A binder to this site on a Nudix hydrolase domain from Desulfoluna faced a mixed chemical problem: leucines on the strands lay among acidic residues, amides and loop backbone, and burying a polar group costs energy unless it finds a new partner. All structures and binding outcomes here came from computation, and none was measured.

The target sequence: MIISLNIAKAVITDGQNILMLMKEYDNGHTLYTLPGGRQKAGETLEEAVVREVHEEVAATVNVLGLLGVYEHSHPARKDPEITQHHVEFAFLCELNEPYDPVMGHTPDPHQVSVEWVSRQSLQKLTLHPEELEGFLKAFKLPDPPVYLGHIS

The starting antibody Fv: VH: QVQLVESGPALVKPTQTLTLTCSFSGFSLDDDLLSISWIRQPPGKALEWLALIFSFDGKFYSSSLKTRLTISKDTSKSQVVLTMTNMDPVDTATYYCARKRSGGRTGGLGFDLWGRGTLVTVSS VL: QPVLTQPPSASGTPGQRVTISCSGSSSNIGRNGVSWYQQVPGTAPKLLIYGNKYRPSGVPDRFSGSKSATSASLAISGLQSEDEADYYCAARDSSSTITWVFGGGTKLTVL

This is the structural model for those sequences.
Amino acid sequence: MIISLNIAKAVITDGQNILMLMKEYDNGHTLYTLPGGRQKAGETLEEAVVREVHEEVAATVNVLGLLGVYEHSHPARKDPEITQHHVEFAFLCELNEPYDPVMGHTPDPHQVSVEWVSRQSLQKLTLHPEELEGFLKAFKLPDPPVYLGHIS
Amino acid sequence: QVQLVESGPALVKPTQTLTLTCSFSGFSLDDDLLSISWIRQPPGKALEWLALIFSFDGKFYSSSLKTRLTISKDTSKSQVVLTMTNMDPVDTATYYCARKRSGGRTGGLGFDLWGRGTLVTVSS
Amino acid sequence: QPVLTQPPSASGTPGQRVTISCSGSSSNIGRNGVSWYQQVPGTAPKLLIYGNKYRPSGVPDRFSGSKSATSASLAISGLQSEDEADYYCAARDSSSTITWVFGGGTKLTVL
């Protein structure tokens, strides 16, 4: 069985650094990923990313626009007969105020820290998904914008 | 030194197209998440935001003027250009370019650097 | 008319505390950071406050900002004659497309 999930992710950057979550698993493996999570019923994707950033990294952001969409699938952790298909929407976000990295009150599972990661050094890290390296080194905001938000 | 300098015609006739150039030095659009905005001020009146362009190519326009405005950048020349069509005497104003840096490790959001402005008079 | 509403004028005497208000809506001040600008006549605006309450380097701590719901306030304590200027609030507006809006400005007179 396949379950599809909309995931809102935040690219929070000062141009040279990306704010990332570092996760550590029981086997000692670590990886870096973007802040974000599942869209809840009744939310727009923009609302979801703002909420998830606040929950995971205790920051308030403005959404500047959709950078891209990527998809991946994996077996569900608790039931390997279920495939979770993630459609991930990556938004460029800016911080509303000066920010020192800190864990939010509702961190992502396995989240150990929040870190500024050099955009030029992404190849030295284990990224999830690994395709983030190319994406984060080369993104641009579309013109005209492709995400129109809630319409009607 | 870090600065913005506006250039363009001081006098424009009604219906003509205005082209303004913002030349910047001491920083690069490629190295930081930032935007350059155009903001105008009619004599004795309030500031009015017109348009911006981000270092990552996003463009945004005033809702009331968007059909008359085009903003572009030339990173190799360290310039941002505003074009405004169908000029009218009510468009007489000082036109400023201003930089806004996005938040991050180093800080905050606001128009932290302004040019000195250039007066554009629209008359027949 | 400006989307953000400010009183057209304010006044105080040297040493006093003066506040300037900025009224907006849920689509601007309600969800976005507020910035404040000082404009001395004949000059370009200068950033005083960003992110509701933070001061850039070089701005005296007698300037302070705050925000509550859809309104913002600039306070100037220990008022000085050189504070005589126009003051503008600004915020991003997110109602449909991304724009920035300024208040109508407040002329501060130091008596």

Numbering runs sequentially along each chain, without an antibody scheme. A script chose the substitutions, and each variant was built from and compared with the incumbent, the best design up to that point.

## Variant 1: CDR-H1 and CDR-L2

Heavy-chain L33Y was paired with light-chain Y54K. L33 had rested against target T13 and D14, with a backbone hydrogen bond to D14. Y54 had lain against target E97 and P98 and hydrogen-bonded to E97.

The calculation disfavored the pair, and the starting design stayed. No reliable pose emerged, so burial of the tyrosine hydroxyl and loss of the ring against P98 were only possible explanations.

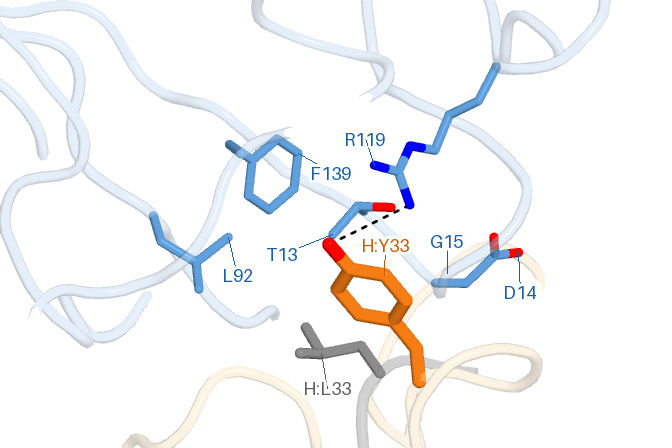
Heavy-chain L33Y, with the old side chain gray, the new one orange, and target residues including T13, D14 and L92 blue. These views use one predicted model apiece and draw its polar contacts as dashes; the text goes by what most predictions agree on, which may be fewer bonds.

## Variant 2: CDR-H2 and CDR-L2

Heavy-chain F56I replaced a ring that sat against target L92, while light-chain G51R added a long cation where glycine had grazed target N96 and E97.

This variant was predicted to bind more weakly and was dropped. It could not be placed with confidence. Branched isoleucine may have fitted less well than a flat ring, or arginine may have lacked room.

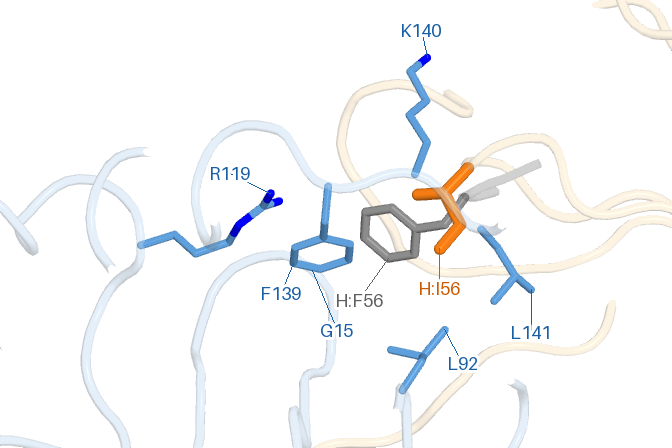
Heavy-chain F56I near target L92, R119, F139 and L141.

## Variant 3: CDR-H1 and CDR-L1

Heavy-chain D31N and light-chain R31T each removed a charge. D31 had made a backbone hydrogen bond to target Q16, and R31 had brushed target E46, N62 and N96.

The modelled interface improved, and both substitutions entered the incumbent. Heavy-chain N31 only skimmed target G15 and Q16, light-chain T31 skimmed N96, and light-chain Y54 lost its hold on E97. These contacts did not explain the gain.

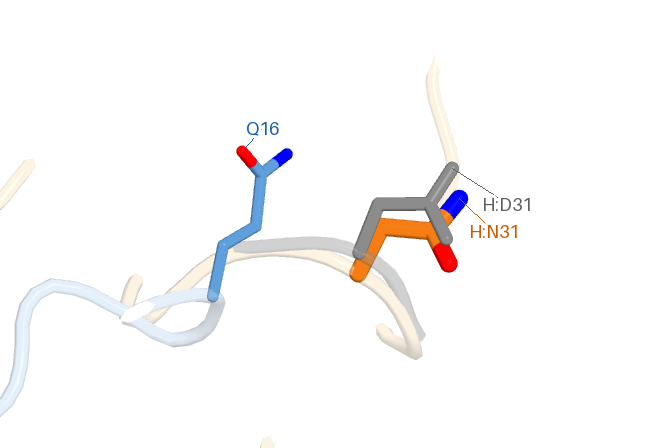
Heavy-chain D31N beside target Q16.

## Variant 4: CDR-H2 and CDR-L3

Heavy-chain D57Y came with light-chain I98D. In the incumbent, D57 had only glancing contact with target K140 and L141, as did I98 with target V63.

The calculation strongly disfavored this variant, which gave no dependable pose and was discarded. In the starting model, D57 had paired with target K140 and I98 had covered L64, so removing the acid near a lysine or adding one near a leucine could have hurt.

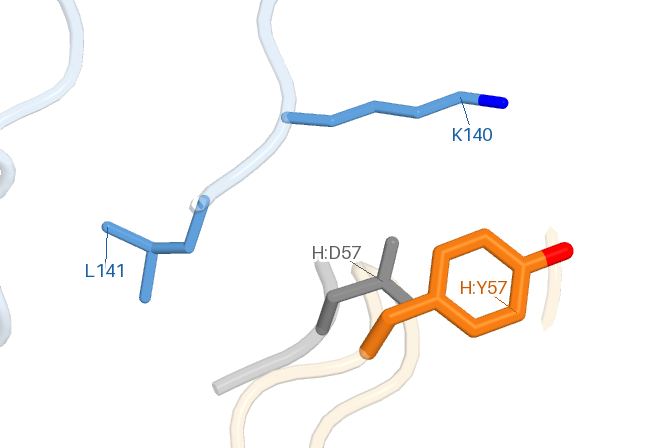
Heavy-chain D57Y with target K140 and L141.

## Variant 5: CDR-H1 and CDR-L2

Heavy-chain L33R was combined with light-chain Y54K. L33 had contacted target T13, D14 and L64 while keeping its backbone bond to D14, and Y54 had leaned on target P98.

Predicted binding was much weaker, leaving the incumbent in place. No trustworthy structure was obtained. A charge beside L64 was plausibly costly, but Y54K, shared with variant 1, could have contributed to both results.

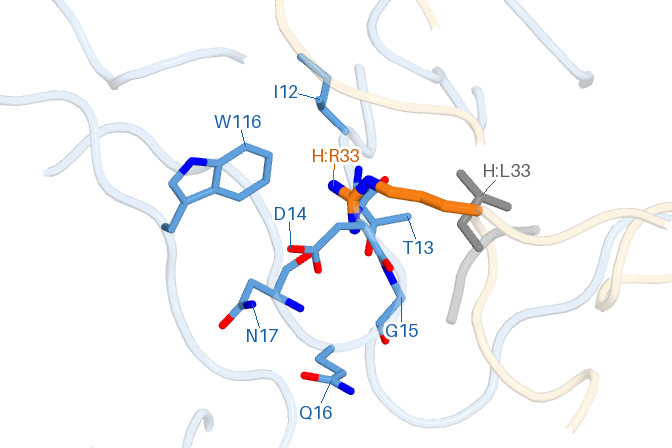
Heavy-chain L33R, overlaid on the earlier design's pose, with target residues including T13, D14 and W116.

## Variant 6: CDR-H2

The substitutions were heavy-chain F56E and G58A. F56 had nestled against target G15, R119 and F139, its backbone bonded to that of L141. G58 had just reached L141.

The modelled interface deteriorated sharply, and neither change was kept. The pose was uncertain. Glutamate probably replaced the ring's nonpolar surface poorly, although alanine might also have strained a turn that needed glycine.

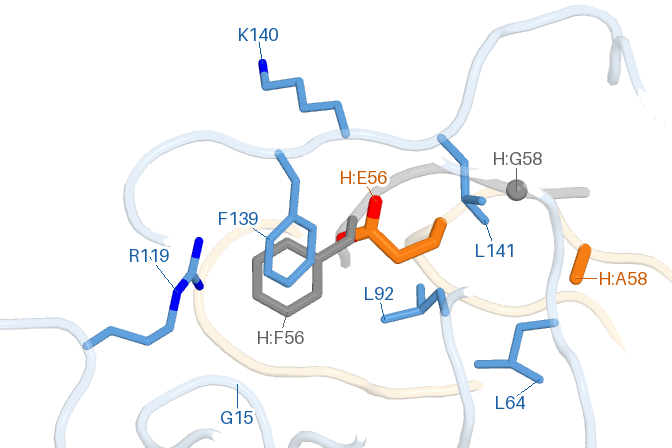
Heavy-chain F56E and G58A near target G15, R119, F139 and L141.

## Variant 7: CDR-H1

Heavy-chain L33F was tried alone, at the leucine that touched target T13, D14 and L64 and shared a backbone hydrogen bond with D14.

It was predicted to bind far more tightly and became the incumbent. F33 preserved those contacts and reached target L92, while heavy-chain F56 gained contact with T13. The ring probably filled the space by the two leucines more completely, without tyrosine's hydroxyl or arginine's charge. Here the gain could be assigned to a single substitution.

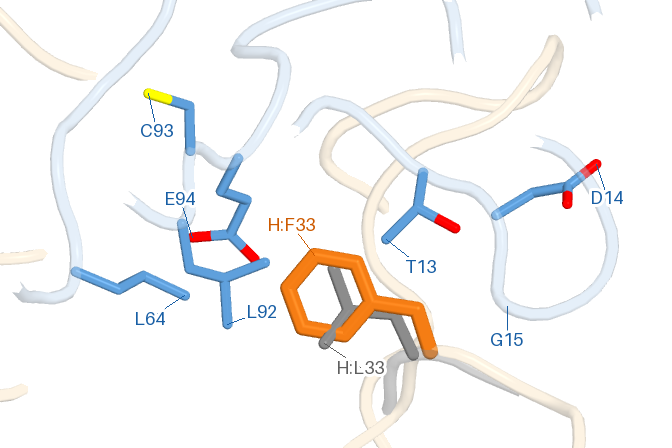
Heavy-chain L33F among target T13, D14, L64 and L92.

## Variant 8: CDR-H1 and CDR-H3

Heavy-chain F33P and T106A were introduced together. F33 had spanned target T13, D14, L64 and L92, whereas T106 had lightly touched target E97 and P98.

The pair was heavily disfavored by the calculation and set aside. With no credible pose, the cause was a matter of inference: proline lacks both the aromatic ring and a backbone NH, and it might have disrupted the backbone bond to target D14.

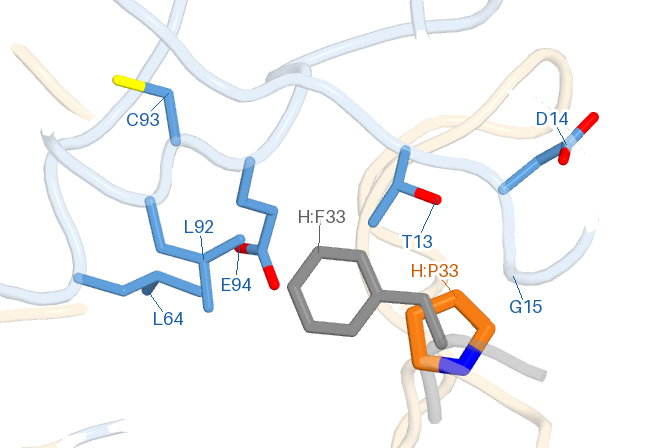
Heavy-chain F33P with target T13, D14, L64 and L92.

## Variant 9: CDR-H1

Heavy-chain N31T exchanged one small polar residue for another, where asparagine had grazed target Q16.

Predicted binding was essentially unchanged, so the incumbent kept N31. Threonine made only faint contact with target G15 and Q16, suggesting a tolerant position on the rim.

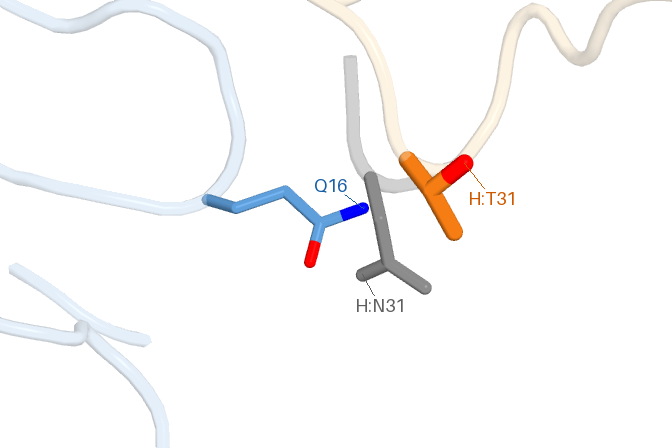
Heavy-chain N31T beside target Q16.

## Variant 10: CDR-H1 and CDR-L1

Heavy-chain N31T and S35G were joined by light-chain N32S and G33S. Heavy-chain N31 had brushed target Q16, and S35 had no persistent contact. Light-chain N32 had hydrogen-bonded to target N62, and G33 had skimmed N96.

The calculation favored the set, and all four were carried forward. Light-chain S33 lay against target N96 and hydrogen-bonded to its backbone. Light-chain S32 gave up the bond to N62, but neighboring T31 gained a backbone bond to that residue. Heavy-chain D57 formed a salt bridge with target K140, and light-chain W100 met L64. Heavy-chain T31 stayed peripheral and G35 had no steady contact.

The S33 bond offered a plausible explanation, though no variant isolated it. N31T alone had been neutral.

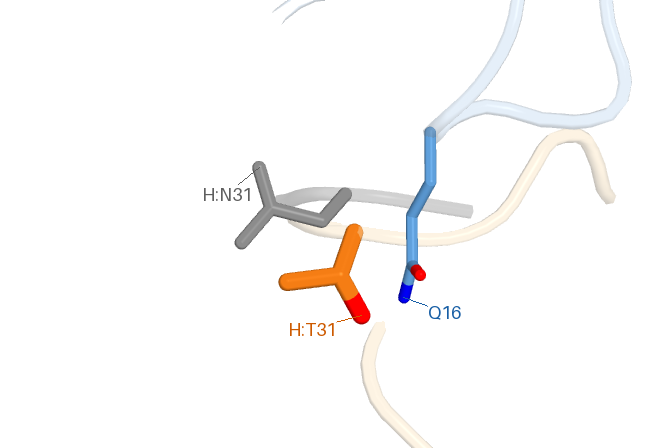
Heavy-chain N31T, one of this variant's substitutions, with target Q16.

## Variant 11: the heavy-chain CDRs and CDR-L3

This variant combined heavy-chain T31L, D57Q and K100N with light-chain R92Q. T31 had loosely bordered target D14 to Q16. D57, K100 and R92 had formed salt bridges with target K140, E94 and E46, respectively, and R92 had also touched N62 and bonded to the V63 backbone.

Binding was predicted to be far weaker, and the incumbent stood. No pose was reliable. Neutral amides cannot preserve salt bridges, which likely mattered, but the individual costs remained unknown.

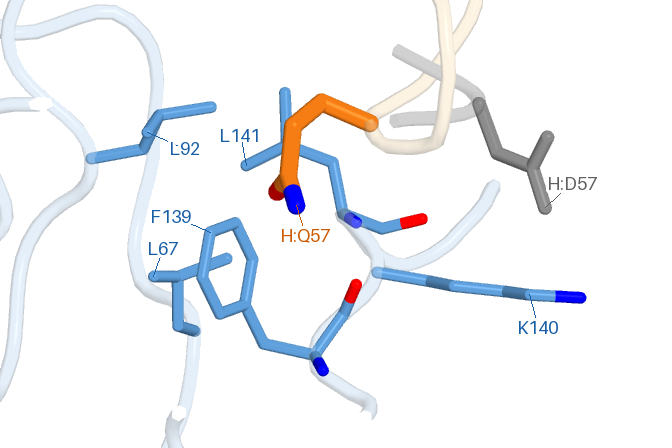
Heavy-chain D57Q, superimposed on the earlier design's pose, near target F139, K140 and L141.

## Variant 12: CDR-H2 and CDR-L1

Heavy-chain F54K replaced a ring on target L64. Light-chain S33A removed the hydroxyl from a serine that had touched target N96 and bonded to its backbone.

The modelled interface deteriorated greatly, and the variant was rejected. K54 still reached L64 and even formed a salt bridge with target E94, while A33 touched N96 without the hydrogen bond. Heavy-chain F33 gained target G15 but lost L64 and its backbone bond to D14, and heavy-chain F56 lost T13. The new ion pair apparently could not offset the disturbed packing and missing bonds.

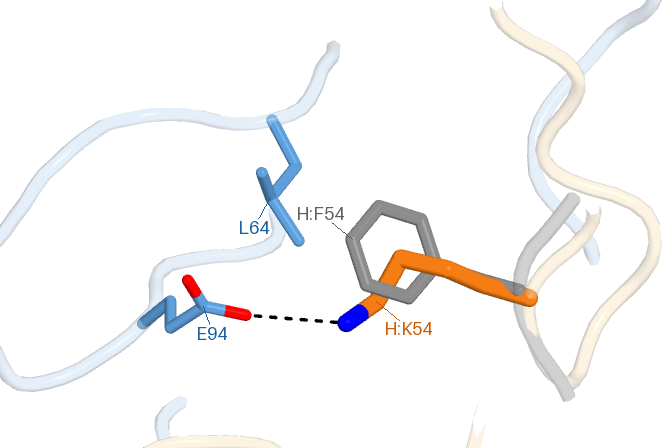
Heavy-chain F54K with target L64 and E94.

## Variant 13: CDR-H1 and CDR-H3

Heavy-chain D30S altered a residue without lasting target contact, and heavy-chain T106R one that had brushed target E97 and P98.

The calculation had no clear preference, so neither was adopted. R106 merely brushed the same residues. Placing a cation near E97 had not been enough to produce a salt bridge, perhaps because the side chain remained in solvent.

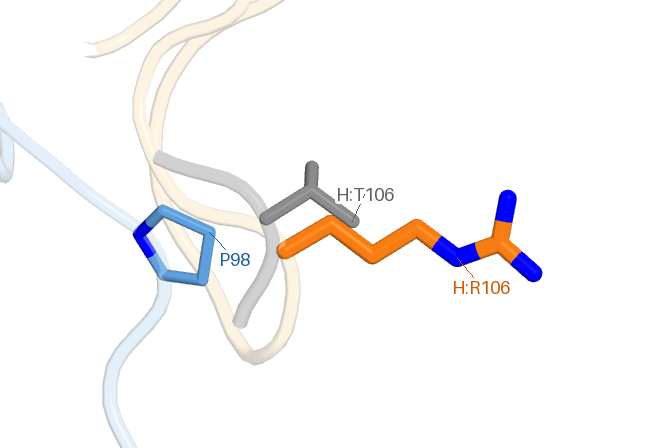
Heavy-chain T106R near target P98.

## Variant 14: CDR-H1 and CDR-L2

Heavy-chain F33A accompanied light-chain G51A. F33 had covered target T13, D14, L64 and L92, and G51 had grazed target N96.

Weaker binding was predicted, and the incumbent was retained. A33 kept its contact and backbone bond with D14 but no longer packed against the others, while A51 met target E97. Heavy-chain D57 lost its bridge to target K140, and heavy-chain K73 came near that like charge. Packing also lapsed between heavy-chain S102 and E94, and between light-chain S33 and N96. The missing ring was a likely cause, although G51A could have contributed.

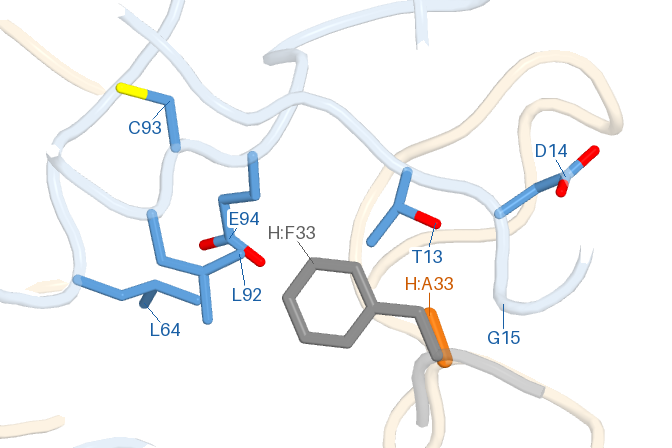
Heavy-chain F33A among target T13, D14, L64 and L92.

## Variant 15: CDR-H1

Heavy-chain D30S was tested by itself, at an aspartate with no stable target contact.

The modelled interface was about as good as before, and the change was not kept. S30 also stayed clear of the target. Elsewhere, heavy-chain L109 gained contact with target N96 and E97, while heavy-chain D57, G104 and R105 lost polar links to K140, T13 and D14, respectively. These shifts may have balanced out or reflected variation between models.

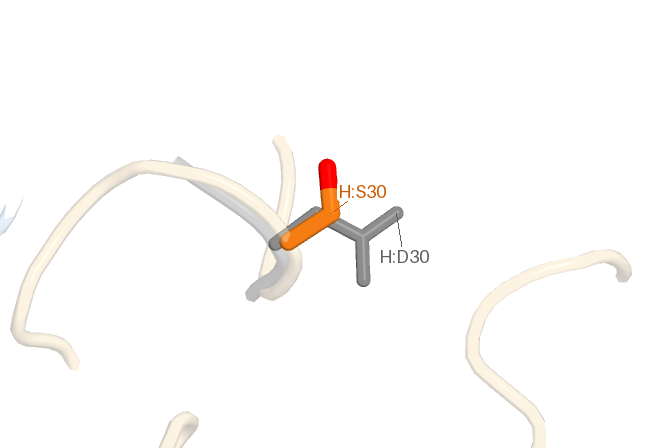
Heavy-chain D30S, with no target residue close enough to draw.

## Variant 16: CDR-H2 and CDR-H3

Heavy-chain F56W, F60R, G103K and G108L arrived together. F56 had contacted target T13, L92 and F139 and bonded to the L141 backbone. F60 had skimmed target L64, G103 had skimmed T13 and D14, and G108 had shared a backbone hydrogen bond with L95.

The calculation disfavored the combination by a wide margin, and it was dropped. No convincing pose was found. Replacing the glycines may have distorted CDR-H3, or tryptophan may have been too bulky, but the effects could not be separated.

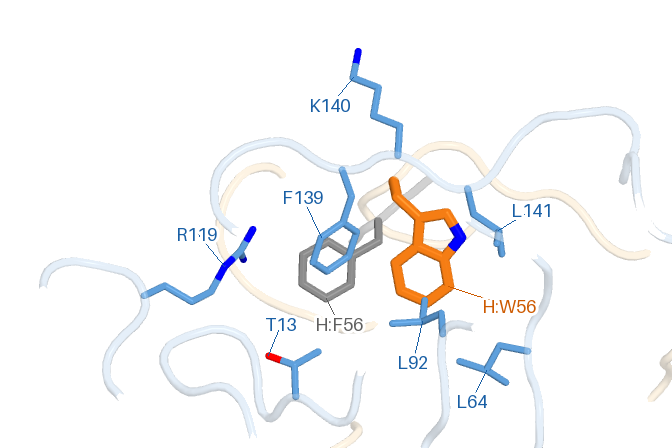
Heavy-chain F56W near target T13, L92, F139 and L141.

## Variant 17: CDR-L1

Light-chain S32L put a larger, nonpolar side chain where serine had lightly touched target N62 and N96.

It was predicted to bind more weakly, so serine stayed. L32 settled against N62, but light-chain T31 lost its backbone bond there. Heavy-chain G104 lost its bond to target T13, and heavy-chain D57 its bridge to K140, which heavy-chain K73 approached. Leucine probably displaced a polar interaction worth more than the added packing.

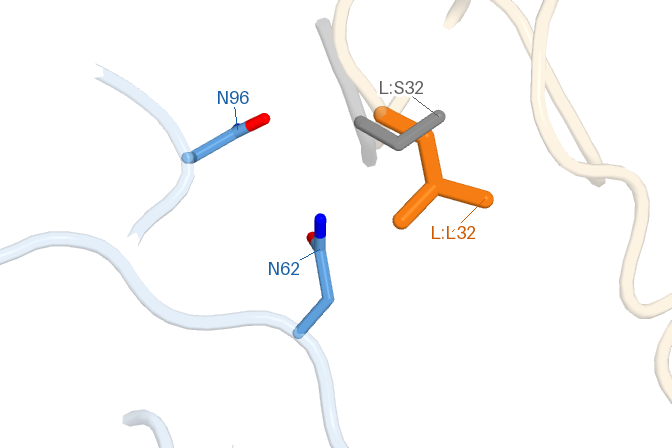
Light-chain S32L with target N62 and N96.

## The final design and what the predictions favored

Variant 10 was the best overall and was predicted to bind far more tightly than the start. It carried heavy-chain D31T (by way of N31), L33F and S35G, and light-chain R31T, N32S and G33S.

Its sequence: VH: QVQLVESGPALVKPTQTLTLTCSFSGFSLDTDFLGISWIRQPPGKALEWLALIFSFDGKFYSSSLKTRLTISKDTSKSQVVLTMTNMDPVDTATYYCARKRSGGRTGGLGFDLWGRGTLVTVSS VL: QPVLTQPPSASGTPGQRVTISCSGSSSNIGTSSVSWYQQVPGTAPKLLIYGNKYRPSGVPDRFSGSKSATSASLAISGLQSEDEADYYCAARDSSSTITWVFGGGTKLTVL

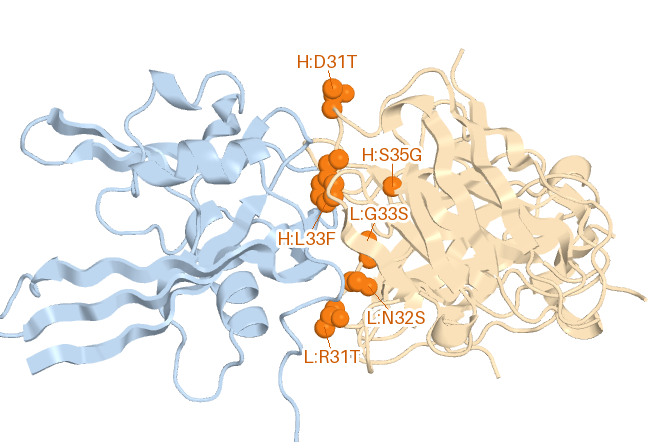
The final complex, with the target pale blue, the binder pale orange, and side chains that differ from the start as orange spheres.

The predictions favored a nonpolar center over target L64 and L92. Phenylalanine at heavy-chain position 33 had the clearest support. Heavy-chain F54 and F56 and light-chain I98 and W100 completed that patch, though their importance rested on modelled contacts or combined substitutions.

Around the center, the preferred design matched charges: heavy-chain D57 with target K140, K59 with D143, K100 with E94 and R105 with D14, plus light-chain R92 with E46. Small polar residues at light-chain positions 31 to 33 suited target N62 and N96, and light-chain Y50 and Y54 covered P98. Heavy-chain G104 and G108 paired with the target backbone at T13 and L95.

The calculations argued against variants that put charge into the nonpolar center, removed its rings, neutralized several salt bridges or added bulk at the CDR-H3 glycines, and against leucine at light-chain position 32. Heavy-chain D30S, N31T and T106R, at or beyond the rim, made little predicted difference.